Student: The target is a bacterial Roadblock/LC7 family protein: MSLREQLTSMLEQVEGAFAVMLMGYDCIAIDEVQQGAAGFDVQTMAVEYGTVIKEIRRTIEVVGAGEMEEITITTANSRMIIRVLNDEFFAAFVLSKEGNLGKARYLLRAKALELVEAVG

The starting minibinder is: NPSDRANRKRRVLVTAPASLSEKGALTATIEVLVEMSMPDAEADRRARELKSRVAERLLPFLRRKAAQ

Co-folded model of the target and the binder:
Amino acid sequence: MSLREQLTSMLEQVEGAFAVMLMGYDCIAIDEVQQGAAGFDVQTMAVEYGTVIKEIRRTIEVVGAGEMEEITITTANSRMIIRVLNDEFFAAFVLSKEGNLGKARYLLRAKALELVEAVG
Amino acid sequence: NPSDRANRKRRVLVTAPASLSEKGALTATIEVLVEMSMPDAEADRRARELKSRVAERLLPFLRRKAAQ
């Protein structure tokens, strides 16, 4: 199953999700799939949130706090959940506040190896 | 060489809220899940330090949001 097909399938399974993406730590998406309402700029979010994610990753290294696994960022209008896949990539869901975060978290964990394989 | 101490792997959730008063109610919360492999007392100390530092990193993020 291609990366695009994997991401599309994941997005379809999560009620209230607007987007799913696979990204490098340079804030460049390898691929992304979107659905739902207009006015949601996933590319802008990827850059803004990717910058924060990189800074948190660096902070964890400086503190010596262990291995980063997952980050959830909640704002007034949305949530983003990311899952570290390896040293090169992470995957993310963007959801409404009412979206099924638990299903998104589950799929990110369950599909992690398949997503890495699909890139390569 | 892995640690020779007891296997004390655990997942620690660090939650850091932030708000930017210049824009009123512009807020965000970051939750960071970290797998720690160290004694509980050390893990607790590092989790507290991480929480403080993550909170500081949220302010530039909120300022960028406010500039939009």

Tutor: Every structure and outcome here is predicted, and none comes from measurement.

Student: What happens with the binder substitutions V34→L and E35→V?

Tutor: The variant ranks better and becomes the reference. Both positions lie on the binder's second strand, which pairs with a target strand. L34 still touches target I60 and trades A65, G66 and E67 for M68. V35 keeps the backbone hydrogen bond to target E67 while removing a negative charge beside target E69. Better hydrophobic packing, less repulsion or both could account for the gain.

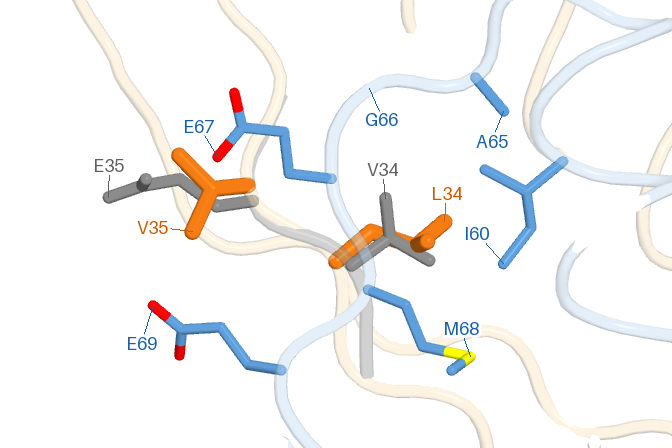
V34→L and E35→V near target I60, M68 and E69, with old side chains gray, new ones orange and target residues blue. Throughout, dashed lines are the polar contacts of just the one model drawn; the discussion ignores those that don't recur across predictions.

Student: How about L33→P with L50→I?

Tutor: That scores far below the reference. Proline has no amide hydrogen to donate, and position 33 loses its backbone bonds to target E69 and E70. Binder V35 also loses its bond to target E67. On the helix, I50 exchanges target T59 for V63 and A65. Broken strand pairing seems the likelier cause.

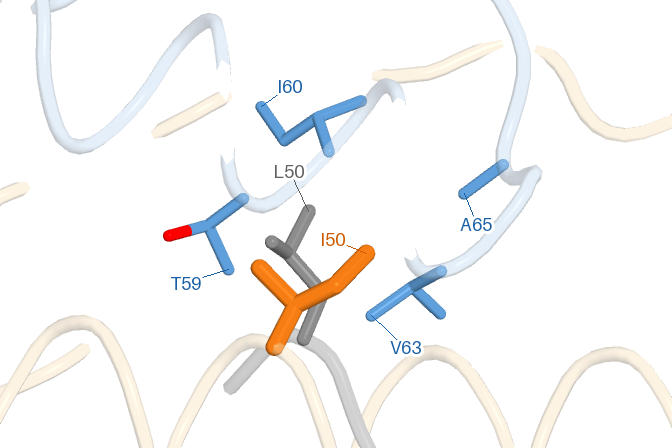
L50→I beside target T59, I60, V63 and A65.

Student: And I30→Y with R46→S?

Tutor: The calculation strongly disfavors it. Binder I30 rests against target I56 and I73, whereas tyrosine meets T75 in a shifted pose, with binder E31 pairing to target T74 instead of T72. On the helix, S46 loses arginine's hydrogen bond to the backbone of target G64. An oversized ring or that lost anchor may let the strand slip.

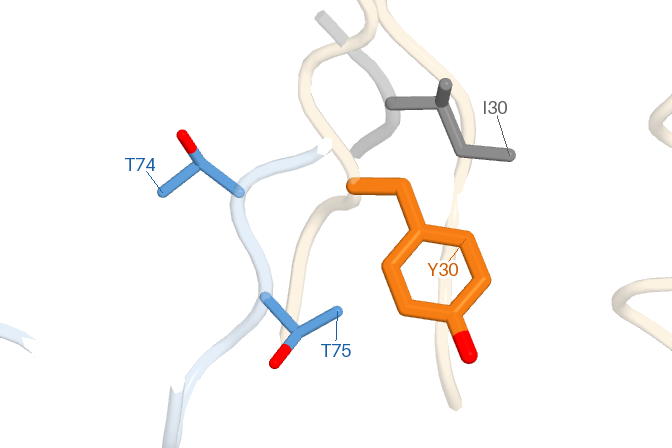
I30→Y near target T74 and T75, with the old binder laid onto the new pose.

Student: What do R11→N and R57→L do?

Tutor: They leave the ranking about level, so neither is kept. N11, on the first strand, gives up a salt bridge to target E69. On the helix, L57 keeps contact with target E55 and adds I56. A loss and a gain may cancel, or both may be small.

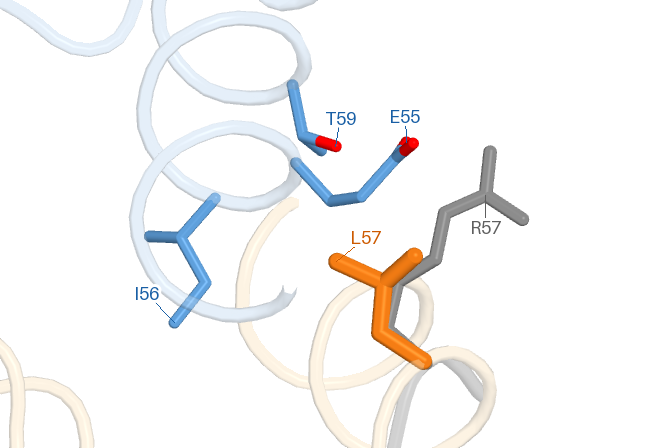
R57→L beside target E55, I56 and T59.

Student: What about L34→K with R46→S?

Tutor: This is expected to be a much weaker binder. It cannot be placed reliably, so its contacts are unknown. Lysine would bring a charge to the hydrophobic spot at target I60 and M68, and serine is probably too short to reach target G64.

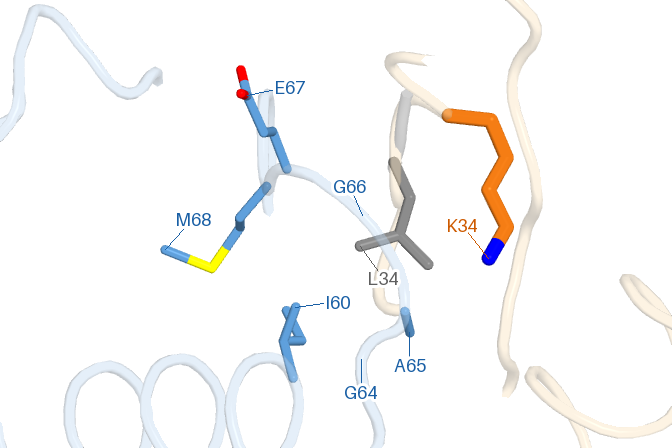
L34→K near target I60 and M68, with the variant laid onto the reference pose.

Student: How does R11→L with V35→I fare?

Tutor: It scores about the same, and the reference stays. L11 loses the salt bridge to target E69, but binder K9 takes it up, perhaps compensating. I35 behaves like valine, bonding to the backbone of target E67 and lying against E69.

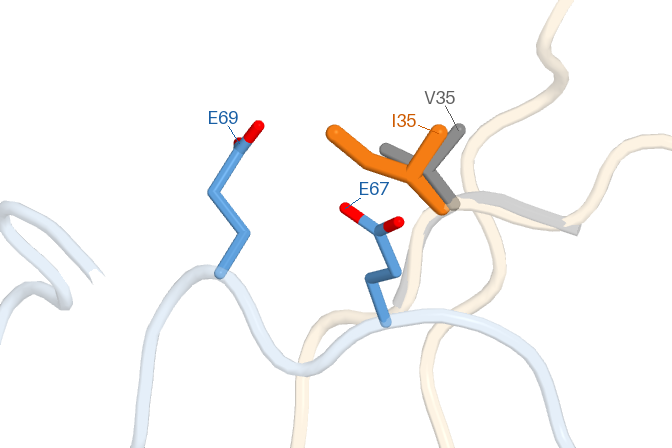
V35→I beside target E67 and E69.

Student: And L34→I with V54→I?

Tutor: The calculation has no real preference, so these are not carried forward. I34 holds on to target I60 but touches G66 instead of M68. On the helix, I54 only grazes target I56 and T59, where valine sat against I56. Binder R57 gains a salt bridge to target E55 but also nears the like charge of target R58. These modest trades appear to balance.

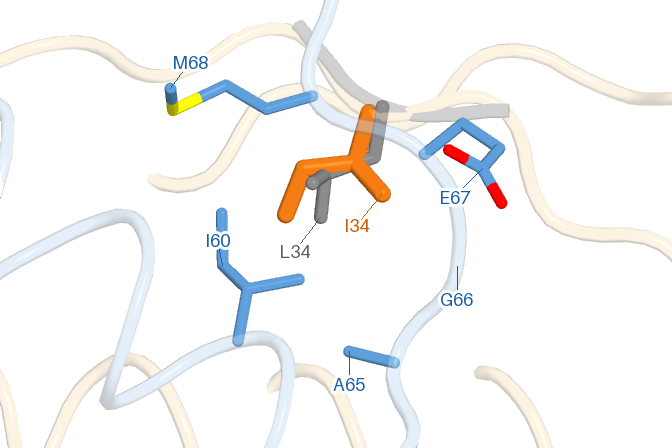
L34→I near target I60, G66 and M68.

Student: What comes of V32→L with M36→E?

Tutor: It ranks worse. The pose shifts, taking position 32 from target I56 and I71 to I60, A65 and M68, and binder T29 and E31 lose their original backbone pairing. At the strand's end, E36 has no lasting contact where methionine touched target A65. Glutamate may suit that small nonpolar neighbor poorly, though this pair alone cannot assign blame.

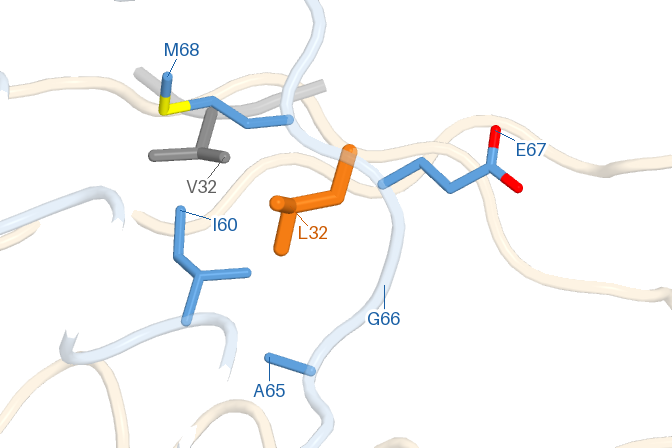
V32→L near target I60, A65 and M68, with the old binder laid onto the new pose.

Student: What about L34→R with F61→E?

Tutor: The variant falls far below the reference, with no trustworthy binding arrangement. Both substitutions put charge at hydrophobic contacts: L34 meets target I60 and M68, while F61, on the helix, covers target E48, Y49, V52 and T75. Burying either charge is probably costly, and glutamate could also repel target E48.

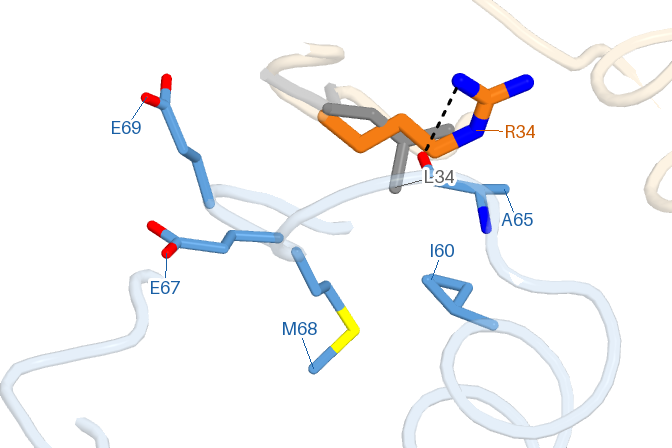
L34→R near target I60, M68 and E69.

Student: And L33→V with K65→R?

Tutor: A weaker binder is expected. V33 keeps the backbone bonds to target E69 and E70, and R65, late in the helix, keeps the salt bridge to target E48. Binder V32 loses touch with target I56, but the contacts at the substituted sites don't explain the drop.

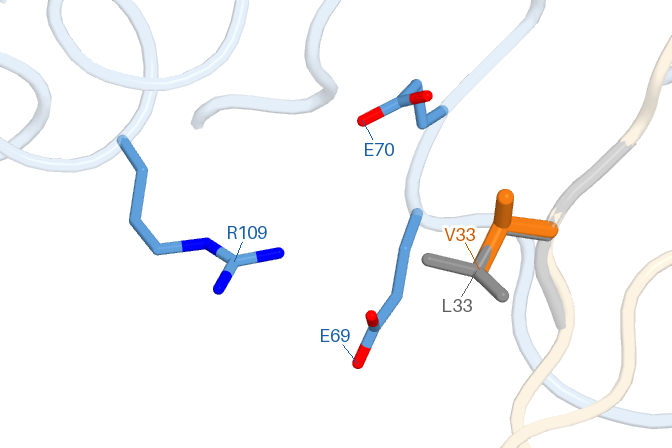
L33→V beside target E69, E70 and R109.

Student: How do E31→K and V35→M compare?

Tutor: They roughly tie with the reference, which stands. K31 retains the backbone bond to target T72, and M35 still bonds to target E67 and touches E69. These hydrogen bonds use the main chain, which may be why even a charge reversal is tolerated.

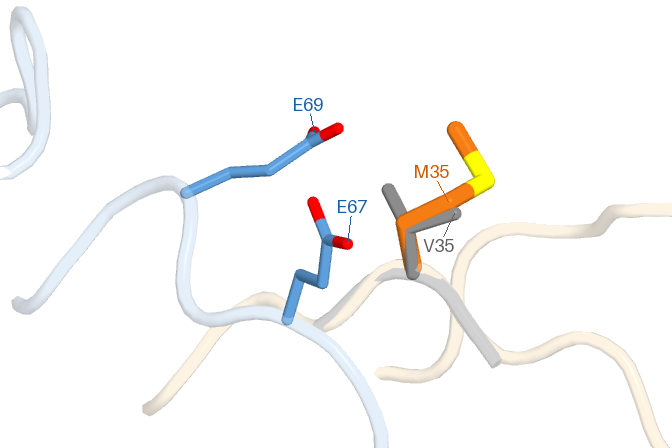
V35→M beside target E67 and E69.

Student: What happens with V32→L and R57→I?

Tutor: The calculation favors this variant, and it becomes the reference. L32 stays against target I56 and I71, now with a larger side chain. Where arginine touched only target E55, I57 also reaches V52 and I56. Together they plausibly cover the target's hydrophobic face more fully. Since leucine is acceptable here, the earlier drop with V32→L may owe more to M36→E.

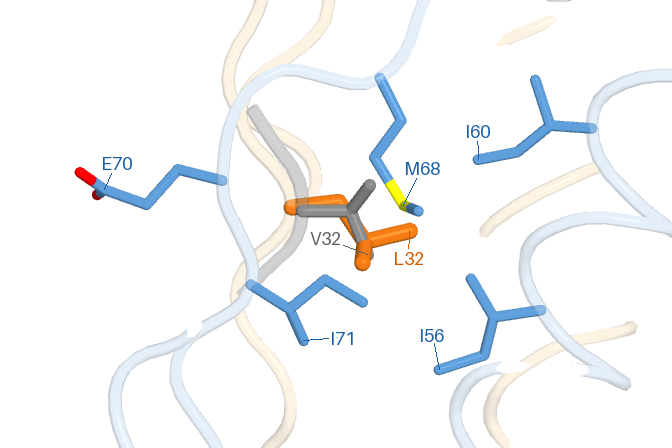
V32→L among target I56, I60, M68 and I71.

Student: What about E31→F with L34→V?

Tutor: It ranks far worse than the new reference, and no dependable complex emerges. E31 paired with the backbone of target T72, and L34 touched target I60 and M68. Returning to valine might forfeit the M68 contact, but the starting design docked with valine there, so suspicion falls on phenylalanine.

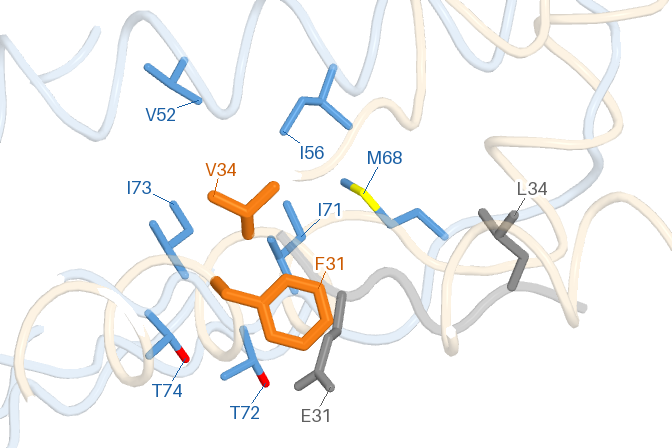
L34→V and E31→F with target M68, I71 and T72, the variant laid onto the reference pose.

Student: And L26→I with E31→F?

Tutor: This too scores far below the reference, with its placement uncertain. Binder L26, early in the second strand, has no persistent target contact to lose, which again points toward position 31.

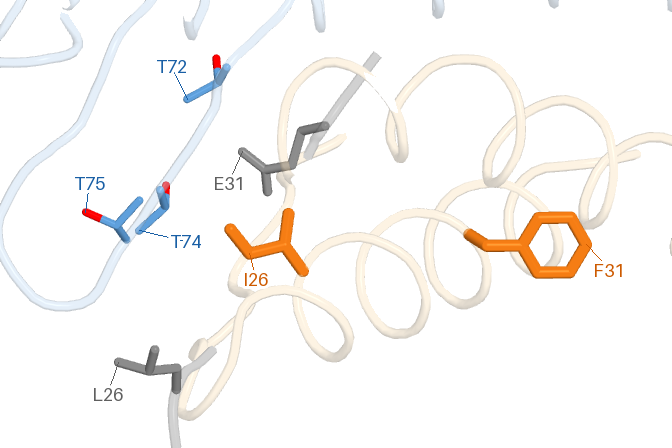
E31→F and L26→I with target T72, T74 and T75, the variant laid onto the reference pose.

Student: What if E31→F comes with R46→K?

Tutor: The pair is heavily disfavored and cannot be docked with confidence. Lysine preserves the positive charge, although it might not reproduce arginine's contacts with target V63 and G64.

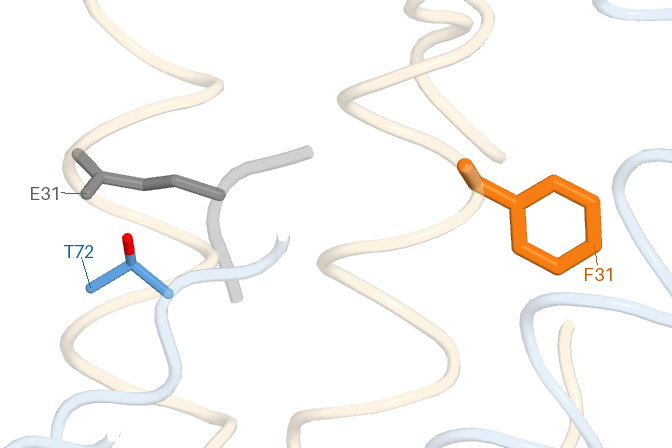
E31→F beside target T72, with the variant laid onto the reference pose.

Student: And A6→S with E31→F?

Tutor: Much weaker binding is again predicted, without a reliable pose. Binder A6 is a loop residue with no regular target contact, so E31→F is the likely common cause across these variants. The contacts don't reveal why. Since lysine is tolerated, the trouble is presumably the bulky nonpolar ring rather than the missing negative charge.

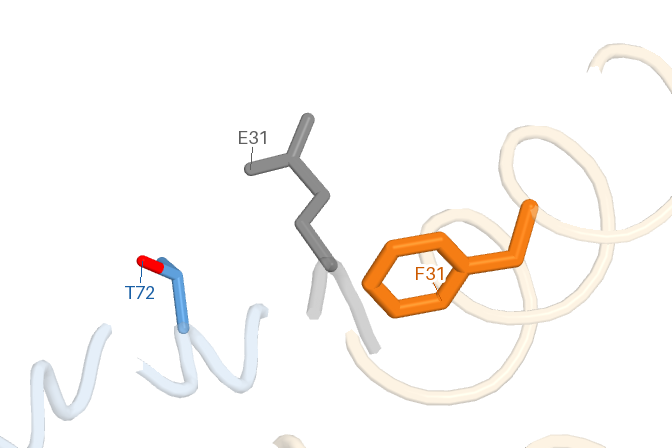
E31→F and target T72, with the variant superimposed on the reference pose.

Student: How does A25→I with A28→V do?

Tutor: It ranks worse. Loop position 25 makes no stable target contact either way. On the strand, V28 brushes target I73 as well as the T74 and T75 that alanine skimmed. Elsewhere, binder I57 loses target V52 and binder F61 loses target T75, so the added bulk may nudge the helix out of place.

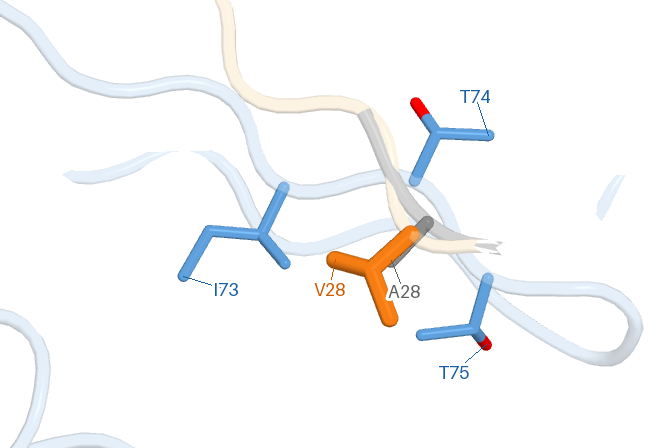
A28→V near target I73, T74 and T75.

Student: What about R46→P with L50→F?

Tutor: That scores far below the reference. P46 loses the hydrogen bond to target G64 and hardly reaches V63, and proline may also distort the helix. F50 adds target I56 to T59 and I60, but binder I30 loses target I56 and binder I57 loses target V52. The ring may be crowding out existing contacts.

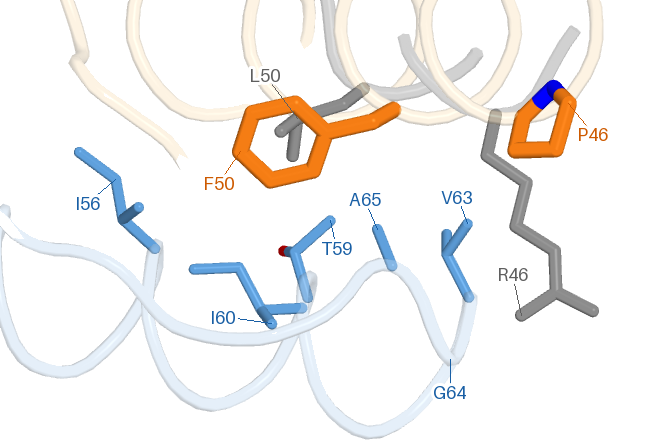
L50→F and R46→P near target I56, I60, V63 and G64.

Student: And T29→V with L34→I?

Tutor: The calculation disfavors it sharply and gives no credible pose. I34 was tolerated in an earlier background, which casts suspicion on V29 or the combination. Binder T29 pairs with target T74 through its backbone, as valine could too, so the contacts leave this unexplained.

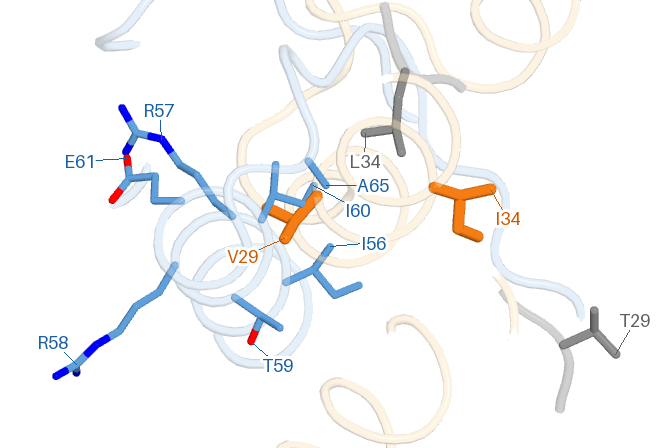
L34→I and T29→V with target I56, I60 and A65, the variant laid onto the reference pose.

Student: Which design is best overall?

Tutor: The one carrying V32→L, V34→L, E35→V and R57→I. It ranks far better than the start, and its interface is predicted with confidence.

Its sequence is: NPSDRANRKRRVLVTAPASLSEKGALTATIELLLVMSMPDAEADRRARELKSRVAEILLPFLRRKAAQ

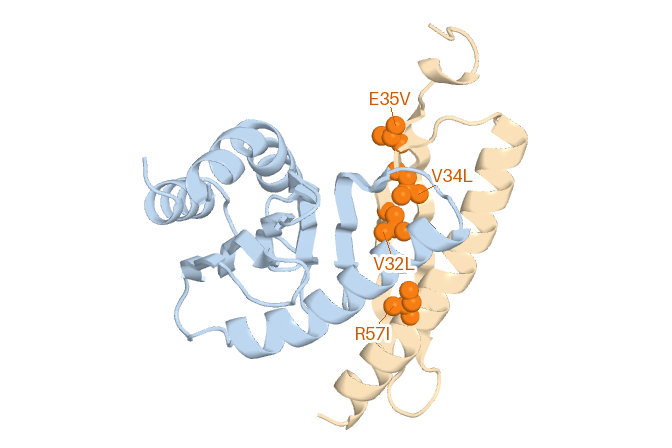
The whole final complex, with the target pale blue, the binder pale orange and side chains that differ from the start as orange spheres.

Student: So what does this target want from a binder?

Tutor: The predictions favor a strand whose backbone, at binder positions 29, 31, 33 and 35, pairs with the target stretch from E67 to T74. Threonine at 29 and leucine at 33 are the safest choices. Position 31 accepts glutamate or lysine, and 35 takes uncharged valine, isoleucine or methionine beside target E69.

They also favor aliphatic side chains on the strand's other face, with binder I30, L32 and L34 covering target I56, I60, M68, I71 and I73, and binder M36 against target A65. From the helix, binder L50, V54, I57 and F61 extend that hydrophobic cover from target I60 to Y49. Around the rim, binder R46 bonds to the backbone of target G64, while binder K65 and the apparently replaceable R11 offer positive charge to target E48 and E69, respectively.

Because the substitutions come in pairs, the cautions are inferences. The predictions argue against charge at binder positions 34, 36 and 61, proline at 33 or 46, serine at 46, aromatic rings at 30, 31 and 50, and extra bulk at 25 and 28.